# Recognizing an aromatic, arginine-bearing surface with a nanobody

A protein surface that mixes aromatic rings with arginines poses a double problem: a partner must bury the rings without stranding the charges or polar groups beside them. The DUF1918 domain-containing protein from Microthrixaceae bacterium presented such a surface to a nanobody.

Target sequence: MASESAPSTFKAHQKVVAAVDLPDVPAGTRGKVMMRTGFSWIRYRVRFDNGVEVPWLDDRHLVAVGEYEAPAEEAGEPTGAGA

Starting nanobody: EVKLVESGGGLVQPGGSLRLSCAASGSTVRDRPVGWYRQTPGKQRDLVADIDYGGKTDYGDSVKGRFTISRDNTKNTVYLQMNSLKPEDTAVYYCYGIFPNYREYWGQGTQVTVSS

The predicted pose of the binder on its target:
């Protein structure tokens, strides 16, 4: 039985949330995994709901939608600019 | 401005060794994902080996055990030690790095040819 090697990673097309601020993507912004790659270090390209794609993200930058806990006073505020 | 310059490629016999170097300028390689891809004509670039944000190394199955990626932060340089080279390792090897704002940079490539 190989259950001990379960993926600690997100699936393609899984909905995720930025766990930290990313360029033009505030923490709390929802997105979708567009691509995953790597051998043991799995990393993702994510398209966020504000239209920004960010590559090279991993589980320190992303959480599953059901696992995100916004700060009490500030949740999901987008930065807006695409510069 | 970040620049990556590869060196150390060349012609080597099967079973031989080469060490590729990738000197970075304009930003530090410390705490940055850095690594190597390779490409043969008519094919996509294939991931060879890299180092993630936390310093953990990752290798393709065809090179695991033969290649070692490392980083020297004081020289701001990434290395790929290639041992037990095979003709299928013949390719242009590209260094890459992921720098602030998730900007990826690539070197111009260095040719490695393994020929009997």
């Amino acid at each position: 039985m190989a259950s001990e090697s379960a993926p600690s990673t997100f699936k393609a097309h899984q909905k995720v949330v930025a766990a930290v601020d990313l360029p033009d993507v505030p923490a709390g912004t929802r997105g979708k995994v567009m691509m995953r790659t790597g051998f043991s270090w799995i990393r993702y390209r994510v398209r966020f709901d504000n239209g920004v794609e960010v590559p090279w993200l991993d589980d320190r930058h992303l959480v599953a939608v059901g696992e995100y806990e916004a700060p009490a006073e500030e949740a999901g505020e987008p930065t807006g600019a695409g510069a | 401005e970040v620049k990556l310059v590869e060196s150390g490629g060349g012609l080597v016999q099967p079973g031989g060794s080469l060490r590729l170097s990738c000197a970075a300028s304009g930003s530090t390689v410390r705490d940055r994902p850095v690594g190597w891809y390779r490409q043969t004509p008519g094919k996509q670039r294939d991931l060879v080996a890299d180092i993630d944000y936390g310093g953990k190394t990752d290798y393709g199955d065809s090179v695991k055990g033969r290649f070692t990626i490392s980083r020297d932060n004081t020289k701001n340089t990434v290395y790929l030690q290639m041992n037990s080279l095979k003709p299928e390792d013949t390719a242009v090897y590209y260094c890459y790095g992921i720098f602030p704002n998730y900007r990826e940079y690539w070197g111009q490539g260095t040719q490695v040819t393994v020929s009997s």

All structures and effects on binding were computed, not measured. Numbering ran sequentially along each chain, without an antibody scheme.

Initially, the nanobody's CDR2 lay against target F39, S40 and W41, while CDR3 covered target W56 and a largely nonpolar patch around P23, V54 and L57. Each mutant carried two swaps in the nanobody and was compared with the template, the best design up to that point. Swaps were carried forward only when the mutant became the template.

## D50->P + Y102->M

The interface of D50->P + Y102->M was predicted to be better than the starting design's. In CDR2, D50 had touched target W41 and formed a salt bridge with R43. Proline lay against both target W41 and W56, plausibly suiting their rings, while binder D52 took over the salt bridge. In CDR3, methionine kept target P23, V54 and L57 but gave up L22, P55 and the hydrogen bond to H61. Binder Y37 gained a hydrogen bond to target T37. This mutant became the template.

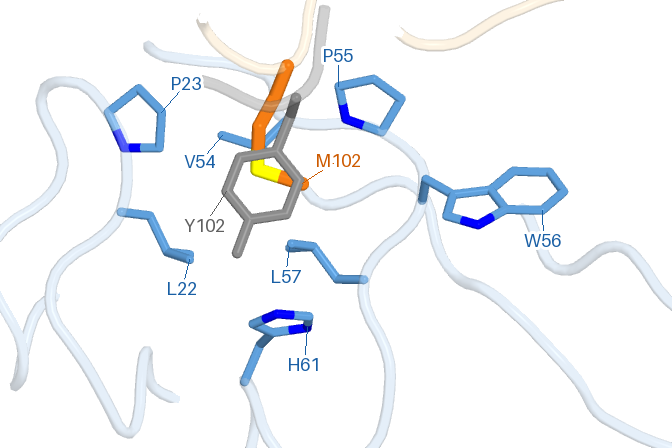
Y102->M beside target P23, V54 and L57, with the old side chain gray, the new one orange and target residues blue. Only one of the repeated predictions is pictured each time, with dashes for its possible hydrogen bonds; the text counts only contacts that most of the models share.

## P50->G + D58->E

With P50->G + D58->E, the target was expected to find the nanobody a far looser partner. No reliable pose emerged. Glycine removed the ring that had met target W41 and W56, and glutamate lengthened a CDR2 side chain hydrogen-bonded to target S40 and the backbone of F39 and S40. Either could have spoiled the fit.

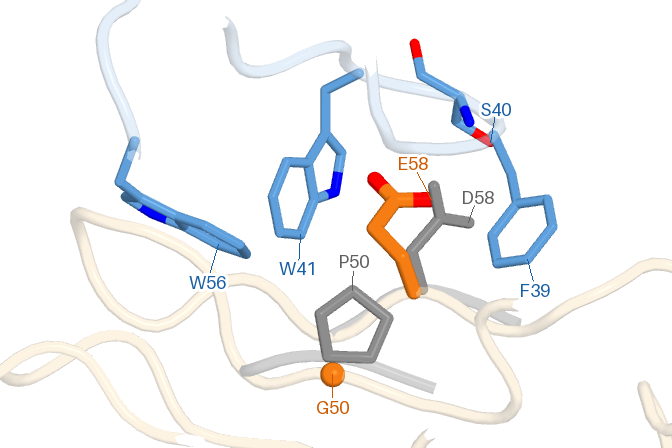
P50->G + D58->E laid onto the template's pose near target F39, S40, W41 and W56.

## N101->L + M102->F

Given N101->L + M102->F, the mutant was expected to surpass the template. Leucine met target P23 as asparagine had, but with a nonpolar side chain. Phenylalanine kept methionine's contacts and added target L22, P55 and H61. Fuller coverage of this hydrophobic patch probably helped, although neither swap was tested alone. This mutant became the template.

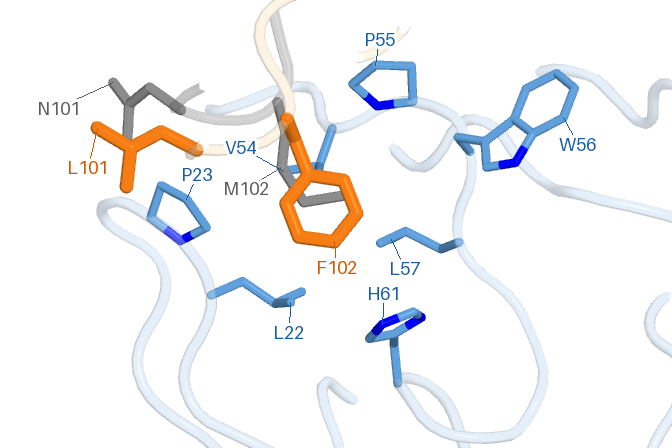
N101->L + M102->F against target L22, P23, V54, P55, L57 and H61.

## P50->R + I98->Y

Bearing P50->R + I98->Y, the nanobody was predicted to bind far less strongly, and no dependable pose was found. Arginine brought bulk and positive charge near target R43, while tyrosine enlarged a CDR3 residue resting on target P55 and W56. Repulsion and crowding were both plausible.

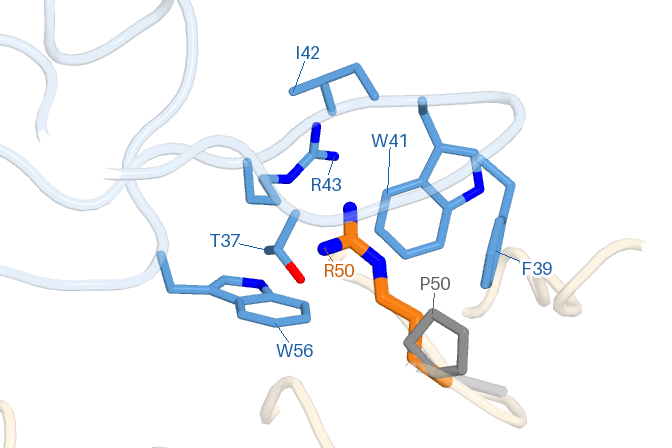
P50->R laid onto the template's pose near target W41, R43 and W56.

## Y59->F + Y96->S

Modelling suggested that Y59->F + Y96->S greatly hindered recognition. Position 59 in CDR2 only grazed target F39 with either ring. Serine, however, lost the contact that Y96 in CDR3 had made with target W56, and hydrogen bonds to target T37 and W56 disappeared elsewhere. Uncovering the tryptophan seemed the likelier cause.

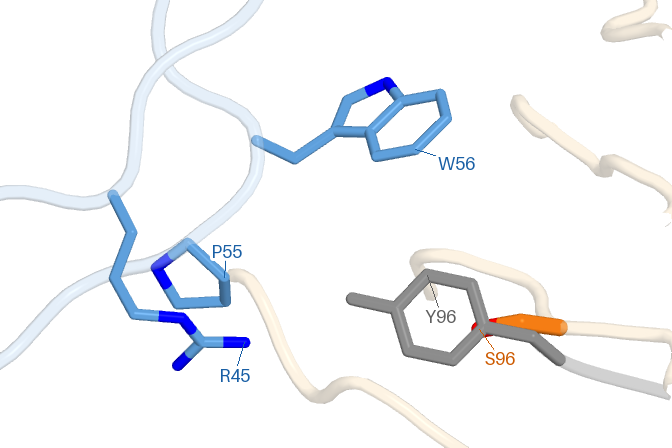
Y96->S near target R45, P55 and W56.

## D58->E + Y59->V

The predicted interface of D58->E + Y59->V was worse than the template's. Glutamate still touched target F39, S40 and W41 and bonded to S40, but missed the F39 backbone, perhaps because of its extra length. Valine, like tyrosine, only skimmed target F39, and binder I98 lost target P55.

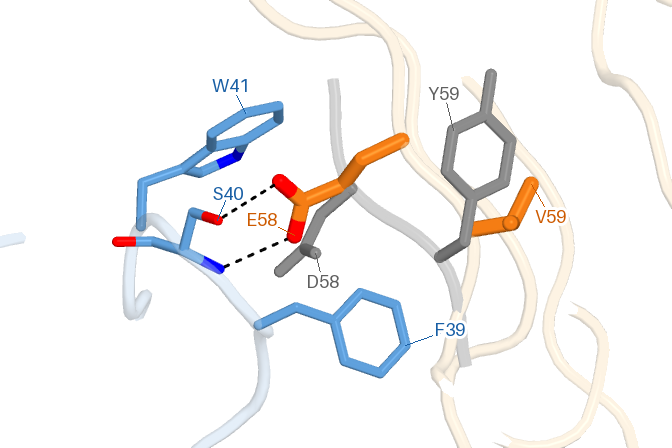
D58->E + Y59->V beside target F39, S40 and W41.

## K56->S + F102->Y

K56->S + F102->Y was expected to give the target a much looser partner. In CDR2, serine removed a positive charge near target R43 but also most of lysine's packing on W41. Tyrosine retained most of phenylalanine's contacts, trading packing on target H61 for a hydrogen bond. The bond to target T37 vanished. These modest changes did not fully explain so large a drop.

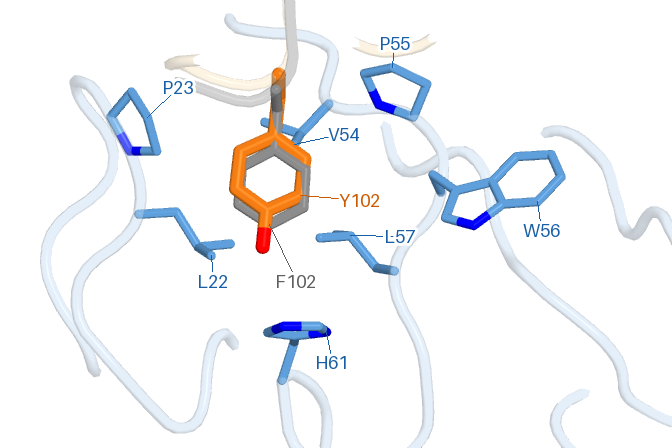
F102->Y among target L22, P23, V54, P55, L57 and H61.

## P50->F + D52->N

With P50->F + D52->N, the mutant was expected to fall far short of the template, and its placement was uncertain. Phenylalanine may have been too large for proline's place against target W41 and W56. Asparagine kept aspartate's shape but lacked the charge that had paired with target R43.

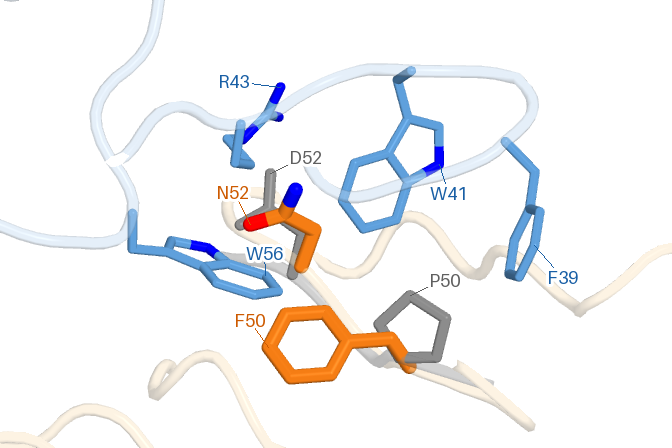
P50->F + D52->N laid onto the template's pose near target W41, R43 and W56.

## P50->D + D52->N

Carrying P50->D + D52->N, the nanobody bound far less strongly in the prediction. D50 formed a salt bridge with target R43 but lost proline's contact with W56. N52 retained target W41 while losing its links to R43 and W56. Simply supplying an acid for the arginine was apparently not enough.

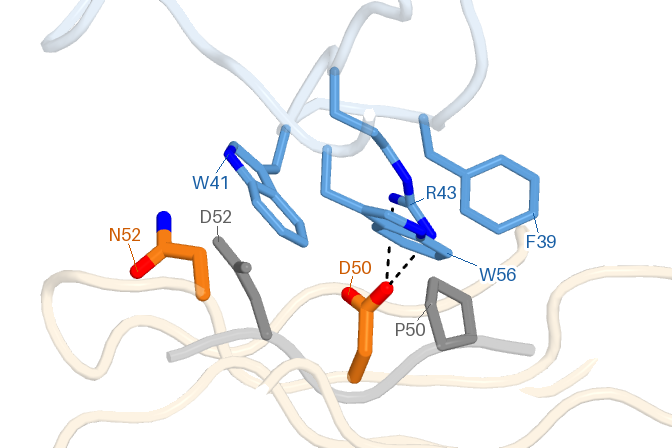
P50->D + D52->N beside target W41, R43 and W56.

## Y96->H + F102->D

The model indicated that Y96->H + F102->D severely impaired recognition, leaving no trustworthy pose. Histidine offered target W56 a smaller, more polar ring. Aspartate put a charge where phenylalanine had covered the nonpolar patch, probably a costly place to shed water.

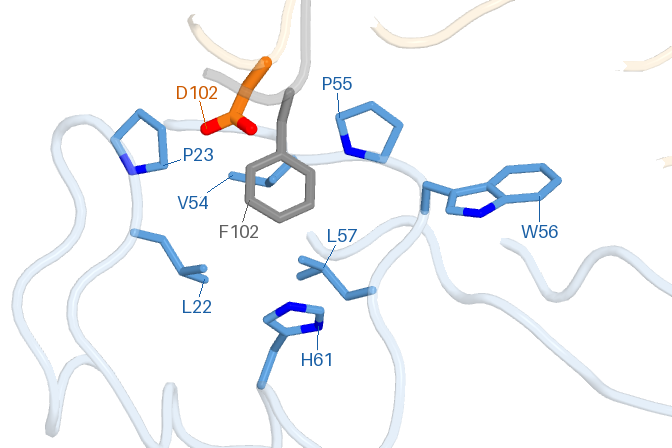
F102->D laid onto the template's pose near target L22, P23, V54 and L57.

## Y96->M + F102->I

For Y96->M + F102->I, the computed interface was far worse than the template's. Methionine still met target W56, but isoleucine reached only P23, V54 and P55, leaving L22, L57 and H61. The bond to target T37 also went. Hydrophobicity alone seemed a poor substitute for the two rings.

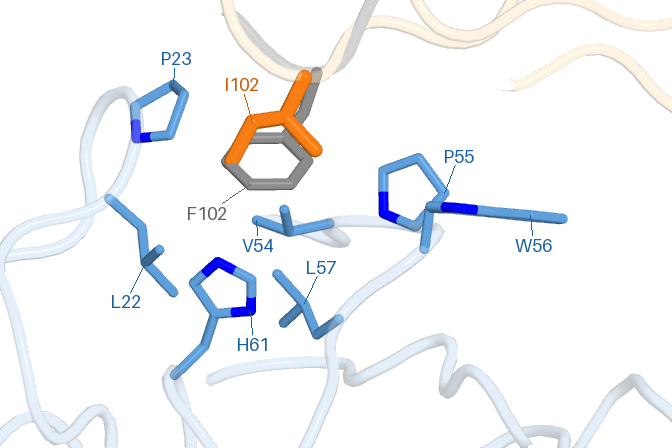
F102->I beside target P23, V54, P55 and L57.

## Y96->F + F102->M

The target was predicted to find Y96->F + F102->M a looser partner. F96 preserved the contact with target W56, whereas methionine again missed L22, P55 and H61. This fitted a preference for phenylalanine at 102, though the missing hydroxyl at 96 could also have mattered.

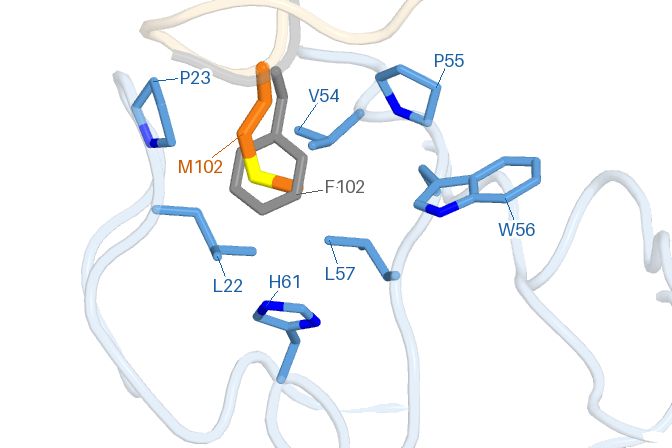
F102->M beside target P23, V54 and L57.

## D52->H + I98->W

Given D52->H + I98->W, the mutant was expected to trail the template badly. It had no convincing pose. Histidine removed the acid facing target R43, and tryptophan may have crowded target P55 and W56, where isoleucine had fitted.

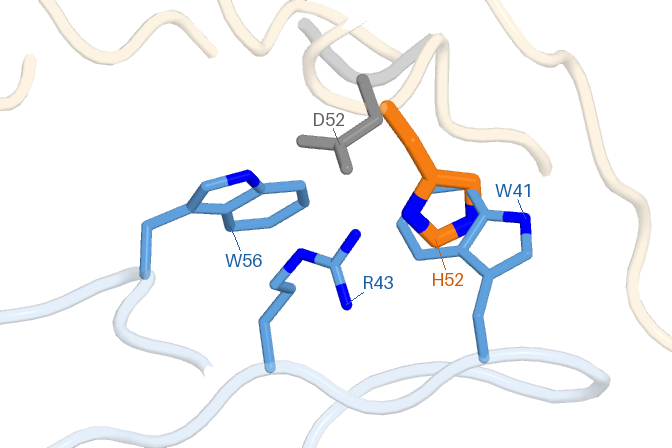
D52->H laid onto the template's pose near target W41, R43 and W56.

## P33->L + D58->Q

Bearing P33->L + D58->Q, the nanobody was predicted to bind much more weakly, with no well-defined pose. Leucine replaced a rigid CDR1 proline lying on target W56. Glutamine changed both length and charge at a position bonded to the target's F39–S40 loop. Their effects could not be separated.

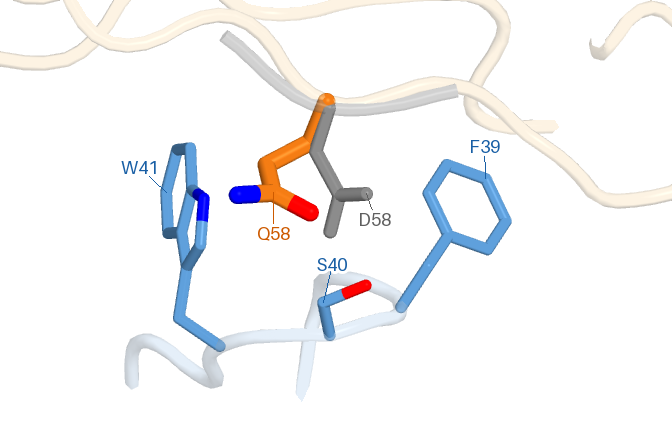
D58->Q laid onto the template's pose near target F39, S40 and W41.

## K56->E + D58->N

Modelling suggested that K56->E + D58->N hindered recognition. Glutamate left target W41 for a salt bridge with R60, while asparagine touched only W41 and lost aspartate's hydrogen bonds. The nanobody shifted, and its framework L47 left target G38 and F39. The new ion pair apparently did not repay these losses.

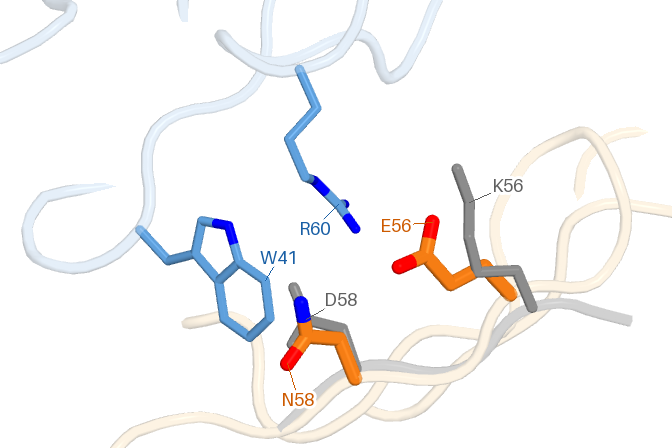
K56->E + D58->N near target W41 and R60, with the template laid onto the new pose.

## Y53->P + L101->G

The predicted interface of Y53->P + L101->G was poorer than the template's. Proline lost the contact of CDR2's Y53 with target W56, and glycine hardly reached P23. Binder P50 also left target W56, and binder D52 lost its bonds to R43 and W56, suggesting a disturbed loop.

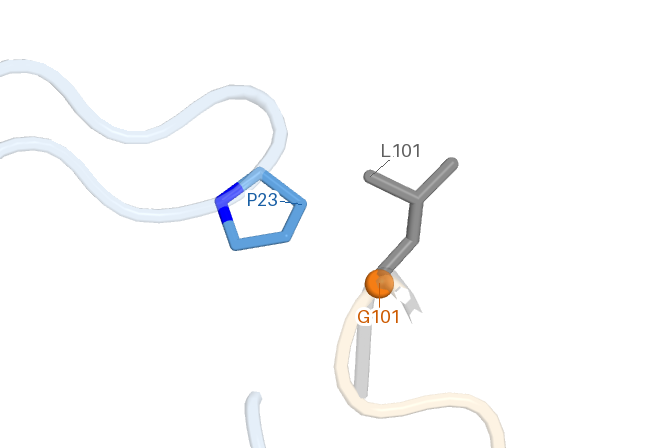
L101->G beside target P23.

## D52->F + K56->E

With D52->F + K56->E, the target was expected to find a far looser partner. Phenylalanine lay against target R43 and W56 but could not keep aspartate's polar bonds. Glutamate only brushed target R60. Binder positions 50, 52 and 56 all lost target W41, which probably contributed.

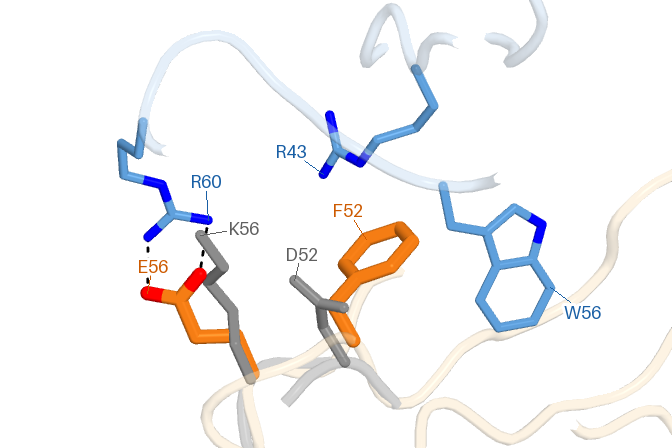
D52->F + K56->E near target R43, W56 and R60, with the template laid onto the new pose.

## I51->Y + F102->D

Given I51->Y + F102->D, the mutant was expected to fall far below the template, and no credible pose emerged. I51 in CDR2 had scarcely contacted target W41, so tyrosine may have affected the nanobody's own packing. Aspartate again set a charge against the nonpolar patch.

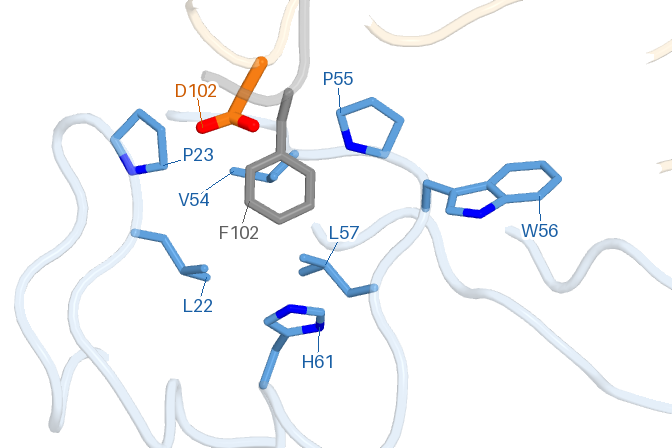
F102->D laid onto the template's pose near target L22, P23, V54 and L57.

## What this target wanted from a binder

The best design carried D50->P + N101->L + Y102->F. It was predicted to bind far better than the starting nanobody, with moderate confidence in its interface.

Final nanobody: EVKLVESGGGLVQPGGSLRLSCAASGSTVRDRPVGWYRQTPGKQRDLVAPIDYGGKTDYGDSVKGRFTISRDNTKNTVYLQMNSLKPEDTAVYYCYGIFPLFREYWGQGTQVTVSS

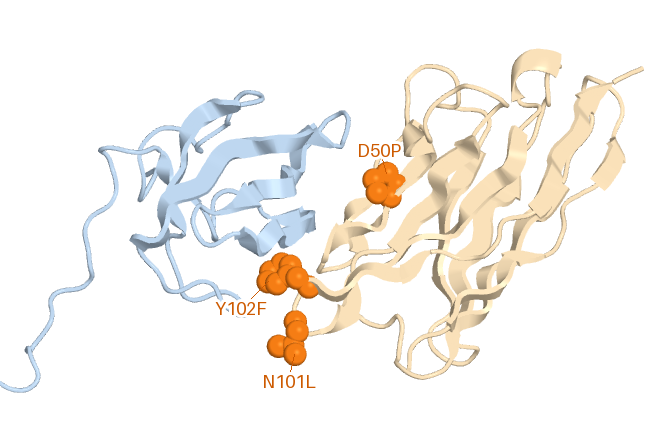
The final complex, with the target pale blue, the nanobody pale orange and the changed side chains as orange spheres.

Because swaps came in pairs, preferences at single positions remained inferences. The predictions favored nonpolar cover for the target's hydrophobic patch: phenylalanine at binder 102, spanning target L22, P23, V54, P55, L57 and H61, with leucine at 101 on target P23. They favored a compact proline at 50 against target W41 and W56, with binder P33, Y53, Y96 and I98 further enclosing W56.

Among polar groups, they favored two short acids: binder D52 for target R43 and W56, and binder D58 for the target's F39–S40 loop. Binder E104 paired with target R45, and framework Y37 and L47 met target T37, G38 and F39, though these three binder positions were never varied.

The predictions argued against charge or reduced reach at 102, bulky residues at 50 or 98, a small polar residue at 96, and neutralizing either acid. Even binder K56, despite its nearness to target R43, appeared worth keeping, perhaps for its packing on W41.